The target, a BolA/YrbA family protein from Betaproteobacteria: MMTPDQVRQLIAATLDCTAIDVRGDGHHFYASIVSPAFAGKRLVERHLMVKSALKPQFDDGTLHALSIESAKTPEELAK

The starting binder, a nanobody: EVQLVESGGGVVQPGGSLRLSCAASGFTISDDFMYWYRQAAGIERELIAYITRRGSAHYVDSVKGRFTISRDNSENTMYLQMNSLRAEDTGLYYCARATPYYDSSGRILKVKFHWGQGTLVTVSS

Predicted structure:
Amino acid sequence: MMTPDQVRQLIAATLDCTAIDVRGDGHHFYASIVSPAFAGKRLVERHLMVKSALKPQFDDGTLHALSIESAKTPEELAK
Amino acid sequence: EVQLVESGGGVVQPGGSLRLSCAASGFTISDDFMYWYRQAAGIERELIAYITRRGSAHYVDSVKGRFTISRDNSENTMYLQMNSLRAEDTGLYYCARATPYYDSSGRILKVKFHWGQGTLVTVSS
Repeated sequence: MMTPDQVRQLIAATLDCTAIDVRGDGHHFYASIVSPAFAGKRLVERHLMVKSALKPQFDDGTLHALSIESAKTPEELAK
Repeated sequence: EVQLVESGGGVVQPGGSLRLSCAASGFTISDDFMYWYRQAAGIERELIAYITRRGSAHYVDSVKGRFTISRDNSENTMYLQMNSLRAEDTGLYYCARATPYYDSSGRILKVKFHWGQGTLVTVSS
């Protein structure tokens, strides 16, 4: 069973992120990611960028579900 | 207190080069993503390059191959080497730091930018 910190570390290993927040109960995880790498990319592509980091875990069943609550650039989140 | 000071701007002919510096104080430059933005008259600031905590450099298409971002952690300074300058590169160049934080509810991720004052680059014949 994966932990939120393990999910966060796998995302961080693939995608350079200003911030990553992962929550979950081991069955369903919820991620919010801030990265300048999302600039110019549509929402579907941003979600794929994140989920591709976890493809082996999806493929072997250790990760069942991940919802991406937010995938934004720093500019999109600036006050 | 966080402070960013840009320098190195000036007037240059098309095809010329300039090297911009961003001296940082109040934080360690390698602990954050660092950014270069530029602003032409009448236009919103646009991101042109950034360097990650690990030192990975990234560029928008319009400057790729012409601009190089780097940093010197011992001097706590970031640089932008600008080659093959064009008239459309004219503008005020800012370095910036983006700091993530949670809103008052503790649930919504936000970002605060710290900006320098900017250094002017003019490319004209």

The site spanned the target's D16 loop, the strand running from T18 to R23, a patch around V34 and P36, and the helix carrying P74 to A78. The nanobody's CDR1 and CDR2 sat around D16 and P36, while CDR3 reached across the strand to the helix. Numbering is sequential along each chain and follows no antibody scheme. All structures and binding changes here were computed by a model, and none was measured. Each trial started from the best design so far, called the baseline.

## Trial 1: F33M

F33 in CDR1 lay against the target's D16, C17, T18 and P36. Introducing F33M lowered the predicted affinity. Methionine lost T18 but kept the other contacts, suggesting that a flat ring covered this patch better than a flexible chain.

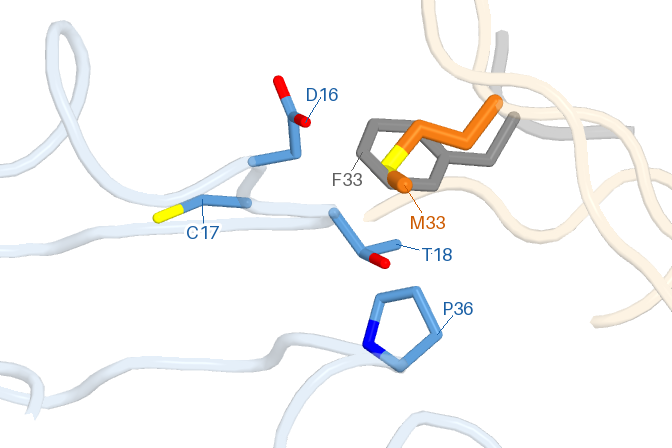
F33M beside D16, C17, T18 and P36, with the old side chain gray, the new one orange and target residues blue. Throughout, dashed lines are the polar contacts of just the one model drawn; the discussion ignores those that don't recur across predictions.

## Trial 2: Y35R/Y102R/F113L

The binder's Y35 hydrogen-bonded to target T18 and touched P36, Y102 bonded to D21, and F113 covered P74, E75 and A78. With Y35R/Y102R/F113L, the modelled association deteriorated sharply. No reliable pose emerged. Removing so much aromatic surface may have been costly, but no single mutation could be blamed.

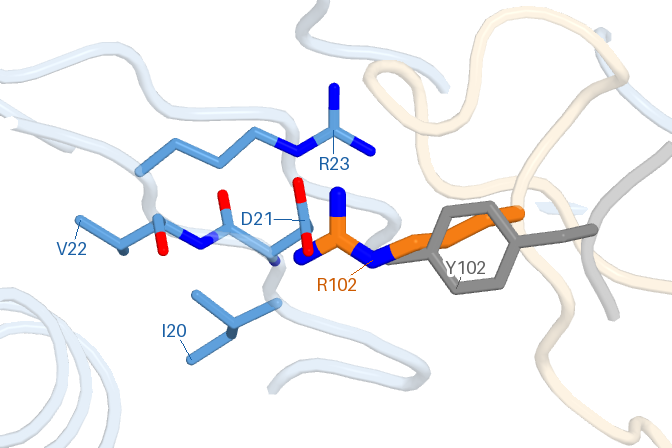
Y102R overlaid on the earlier pose, near target I20, D21 and R23.

## Trial 3: K110I

K110 in CDR3 only grazed the target's L77. In the calculation, K110I appeared to compromise binding. The variant could not be placed with confidence, and so faint an original contact did not explain the loss.

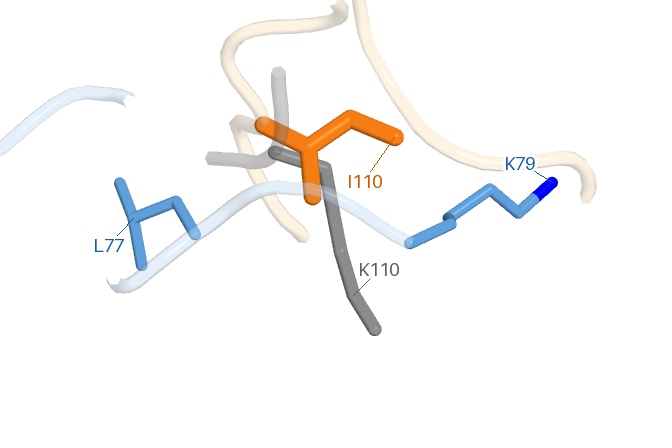
K110I overlaid on the earlier pose, near target L77 and K79.

## Trial 4: V111P

V111 in CDR3 rested on target P74 and L77, and its backbone hydrogen-bonded to those of L77 and K79. V111P was predicted to lower affinity greatly. The pose became uncertain, perhaps because proline restricts the backbone and lacks an amide hydrogen.

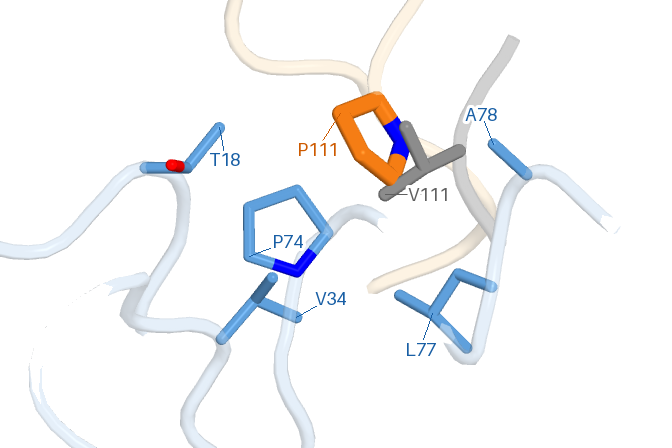
V111P beside target V34, P74, L77 and A78.

## Trial 5: F113I

F113, late in CDR3, leaned on P74, E75 and A78 of the target helix. Computed affinity following F113I turned out higher, and this became the baseline. Isoleucine kept the same partners, so a compact branched chain may have fitted them better. Elsewhere, binder Y50 and H58 gained hydrogen bonds to target D16, while binder Y37 and R53 lost theirs to E75 and C17.

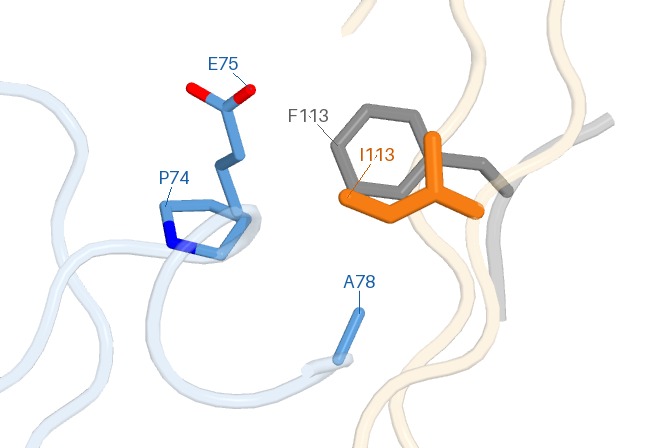
F113I beside target P74, E75 and A78.

## Trial 6: S56R/P100A/K110S

S56 in CDR2 had no stable partner. In CDR3, P100 sat on target A19 and K110 brushed L77. Variant S56R/P100A/K110S was predicted to enhance affinity and was carried forward.

R56 formed a salt bridge with target D16, A100 stayed on A19, and S110 made no lasting contact. Binder Y102 traded D21 for packing on A19 and a hydrogen bond to the I20 backbone, and I108 also reached A19. The new charge pair and a resettled CDR3 were both plausible causes, though neither was tested alone.

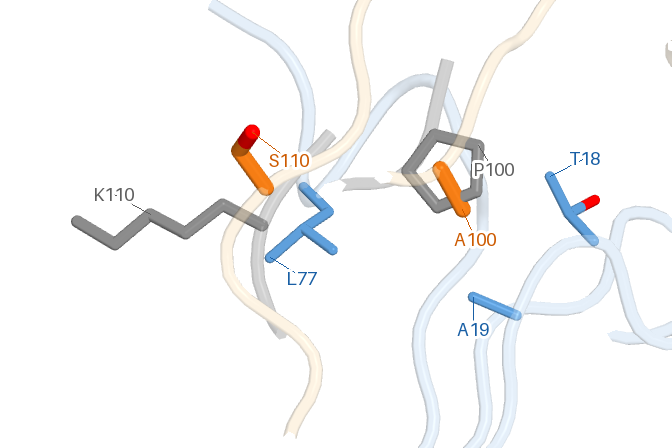
P100A and K110S with target T18, A19 and L77.

## Trial 7: R107S

R107 in CDR3 now lay against target D21 and R23, forming a salt bridge with D21 despite the nearby positive charge of R23. Introducing R107S cut predicted affinity severely. Serine scarcely reached D21, and the backbone of binder I108 lost its hydrogen bond to that residue. Arginine's length and charge probably held this part of the loop against the strand.

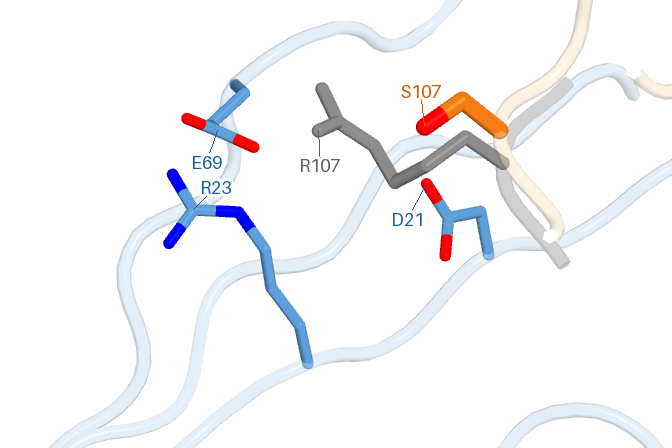
R107S beside target D21, R23 and E69.

## Trial 8: A98S

A98, at the start of CDR3, made only glancing contact with target T18 and P74. With A98S, the modelled association improved, giving a new baseline. Serine touched the same residues just as lightly, while framework L47 gained contact with target P36. The local contacts did not explain the gain, although a small shift in seating was possible.

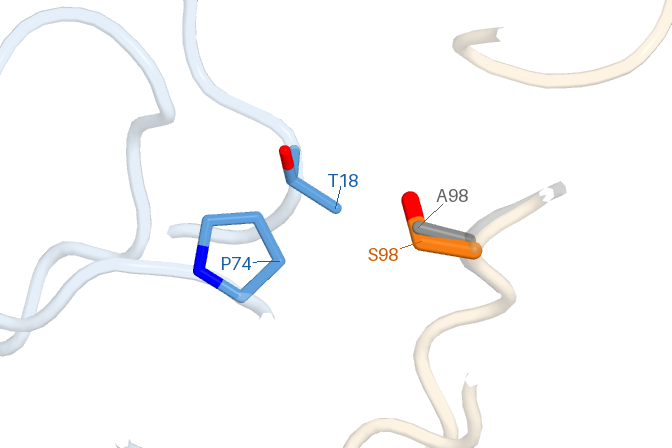
A98S beside target T18 and P74.

## Trial 9: R107L

In this baseline, binder R107 formed salt bridges with both D21 and E69 of the target and still lay against R23. R107L appeared to compromise computed binding badly. No dependable pose was found. Leucine offers bulk but no charge, so the missing salt bridges were a likely cause.

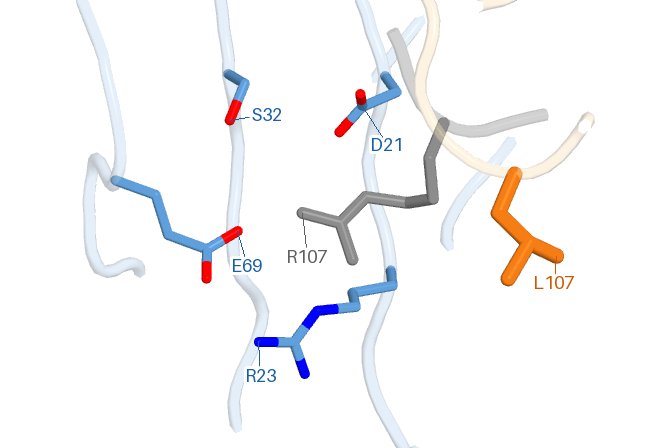
R107L overlaid on the earlier pose, near target D21, R23, S32 and E69.

## Trial 10: F33L/Y50R/Y102F

Binder F33 covered target D16 to T18 and P36, Y50 bonded to D16 and touched P36, and Y102 engaged A19 and the I20 backbone. F33L/Y50R/Y102F was predicted to reduce affinity steeply. The complex could not be modelled confidently. Lost ring packing and lost tyrosine hydroxyls were both candidates for the cause.

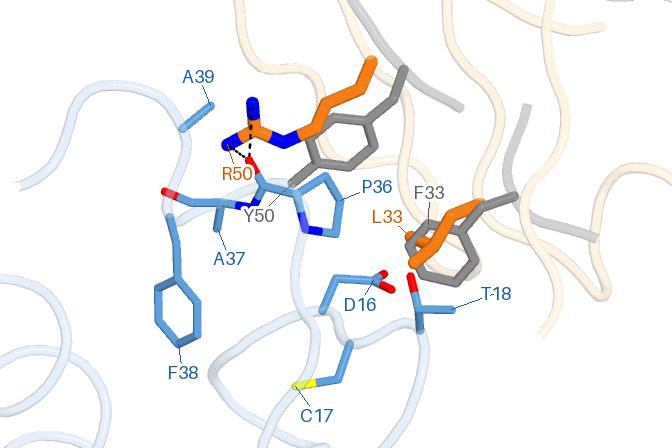
F33L and Y50R with target D16, C17, T18 and P36.

## Trial 11: T52V/Y102R/I108V

T52 in CDR2 touched target D16, and Y102 in CDR3 engaged A19 and I20. Binder I108 nestled among A19, I20, D21 and S32, with its backbone bonded to D21. Predicted affinity following T52V/Y102R/I108V turned out much lower.

V52 stayed on D16, but V108 no longer held the target. R102 formed a salt bridge with D21, while binder R107 lost its bridges to D21 and E69. The new arginine may have displaced the old one, though shortening I108 could have mattered as much.

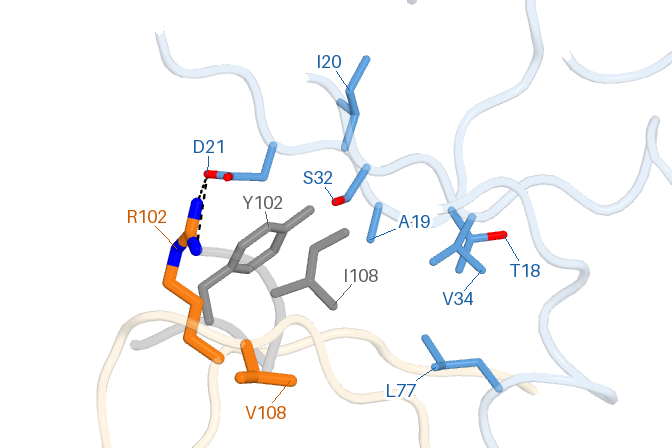
I108V and Y102R with target A19, I20, D21 and S32.

## Trial 12: Y50F/R107I/I108Y

Binder Y50 hydrogen-bonded to target D16, R107 paired with D21 and E69, and I108 lay along A19 to D21. Variant Y50F/R107I/I108Y was computed to be strongly affinity-lowering. F50 touched P36 and A37 but lost D16, I107 merely skimmed R23, and Y108 found no steady partner. Polar anchors had gone from both CDR2 and CDR3, and new hydrogen bonds from binder H58 and Y102 apparently did not compensate.

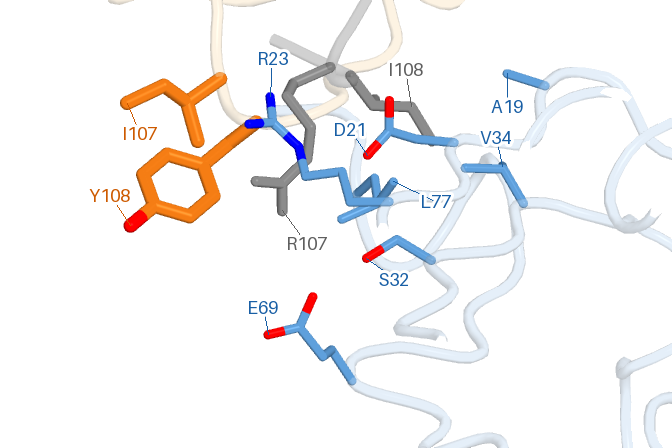
I108Y and R107I with target A19, D21, R23 and E69.

## Trial 13: Y50E/Y102I/I108W

Binder Y50 spanned target D16 and P36, while Y102 and I108 shared the strand around A19 and I20. Introducing Y50E/Y102I/I108W lowered predicted affinity by a wide margin and left the pose unresolved. Glutamate could have repelled D16, isoleucine could not replace the tyrosine's hydrogen bond, and tryptophan may have been too large.

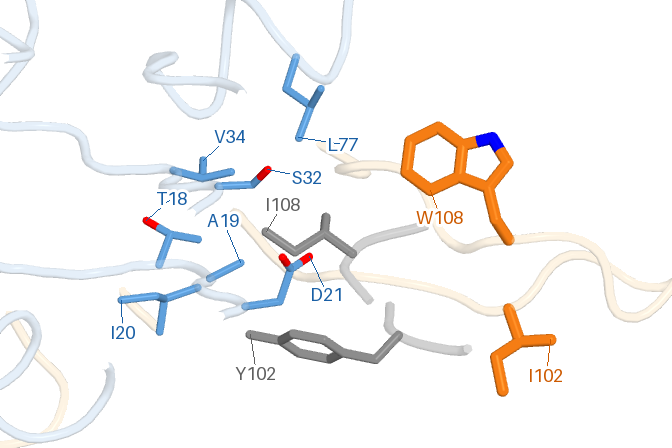
I108W and Y102I overlaid on the earlier pose, near target A19, I20, D21 and S32.

## Trial 14: Y102F/R107Y/V111M

Within CDR3, Y102 bonded to the target's I20 backbone, R107 paired with D21 and E69, and V111 rested on V34, P74 and L77. With Y102F/R107Y/V111M, the modelled association became far weaker. There was no trustworthy pose to inspect. Given the earlier single mutations, losing R107 could have been enough.

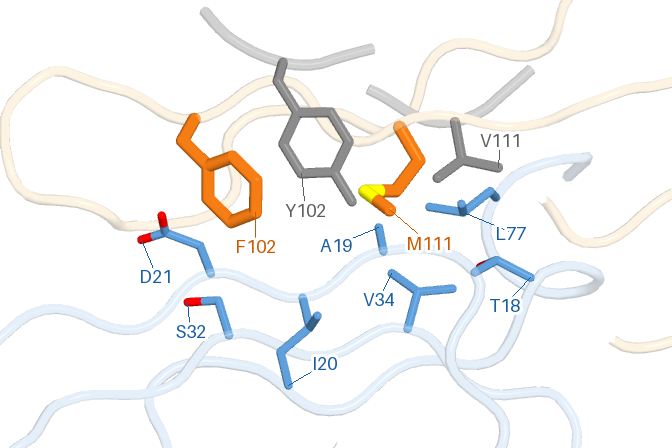
V111M and Y102F with target A19, I20, V34 and L77.

## Trial 15: V111P

Binder V111 touched target V34, P74 and L77, now without the backbone hydrogen bonds seen at the start. V111P again appeared to damage predicted binding severely, and no clear pose resulted. This suggested that proline's cost went beyond those bonds, perhaps to the shape of the loop itself.

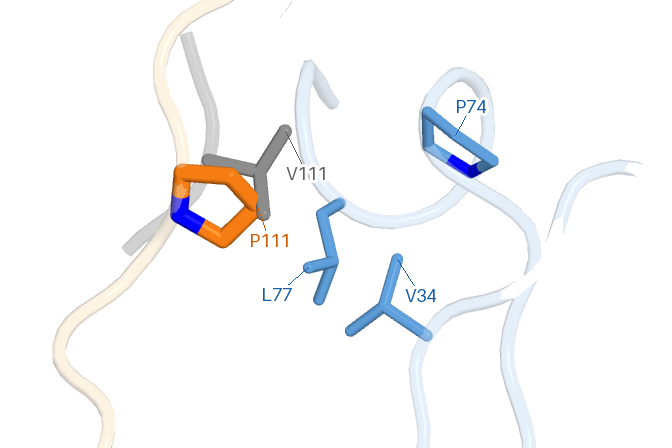
V111P beside target V34, P74 and L77.

## Trial 16: V111L

V111L lengthened the same binder side chain over target V34, P74 and L77. Affinity was predicted to stay about the same, and the baseline kept valine. Leucine retained P74 and L77 and exchanged V34 for T18, so this patch seemed to accept a larger aliphatic group without rewarding it.

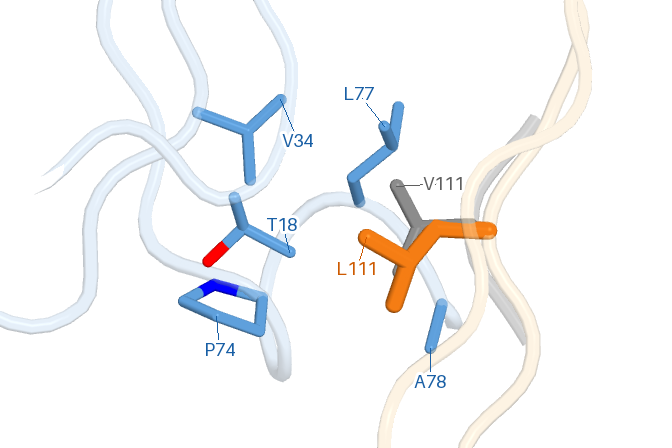
V111L beside target T18, V34, P74 and L77.

## Trial 17: R107N

R107N put a neutral amide where the binder's arginine had bridged target D21 and E69. Computed affinity turned out far lower. Asparagine made only faint contact with D21, implying that polarity could not substitute for reach and charge.

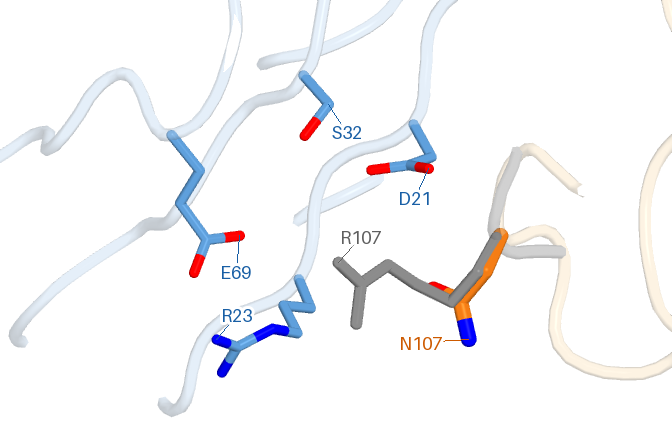
R107N beside target D21, R23, S32 and E69.

## The final design and what the target wants

The best design carried S56R/A98S/P100A/K110S/F113I. It had a confidently modelled interface and was predicted to bind far better than the starting nanobody.

Its sequence: EVQLVESGGGVVQPGGSLRLSCAASGFTISDDFMYWYRQAAGIERELIAYITRRGRAHYVDSVKGRFTISRDNSENTMYLQMNSLRAEDTGLYYCARSTAYYDSSGRILSVKIHWGQGTLVTVSS

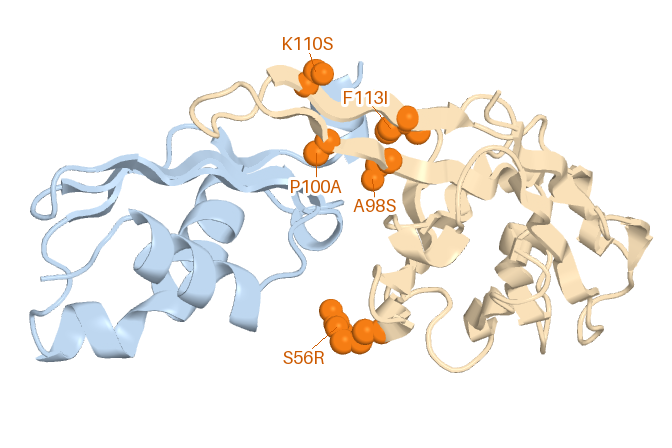
The final complex, with the target pale blue, the binder pale orange and side chains that differ from the start as orange spheres.

The predictions most clearly favored a long, positive side chain at binder position 107, facing target D21 and E69. Serine, leucine and asparagine each fell far short of arginine. Beside it, the preferred design laid Y102 and I108 along the target's A19 to D21, although those positions were changed only in combinations.

At the target helix, the predictions favored branched aliphatic residues: valine or leucine at binder position 111, and isoleucine over phenylalanine at 113. Around target D16 and P36, they preferred phenylalanine to methionine at 33. There the best design also offered a hydrogen bond from Y50 and a salt bridge from R56, neither tested in isolation. Serine did better than alanine at 98, for no evident reason.

The predictions argued against proline at 111, isoleucine in place of K110, and every tested replacement of R107. They also disfavored combinations that stripped several established contacts at once, even when a new salt bridge formed in return.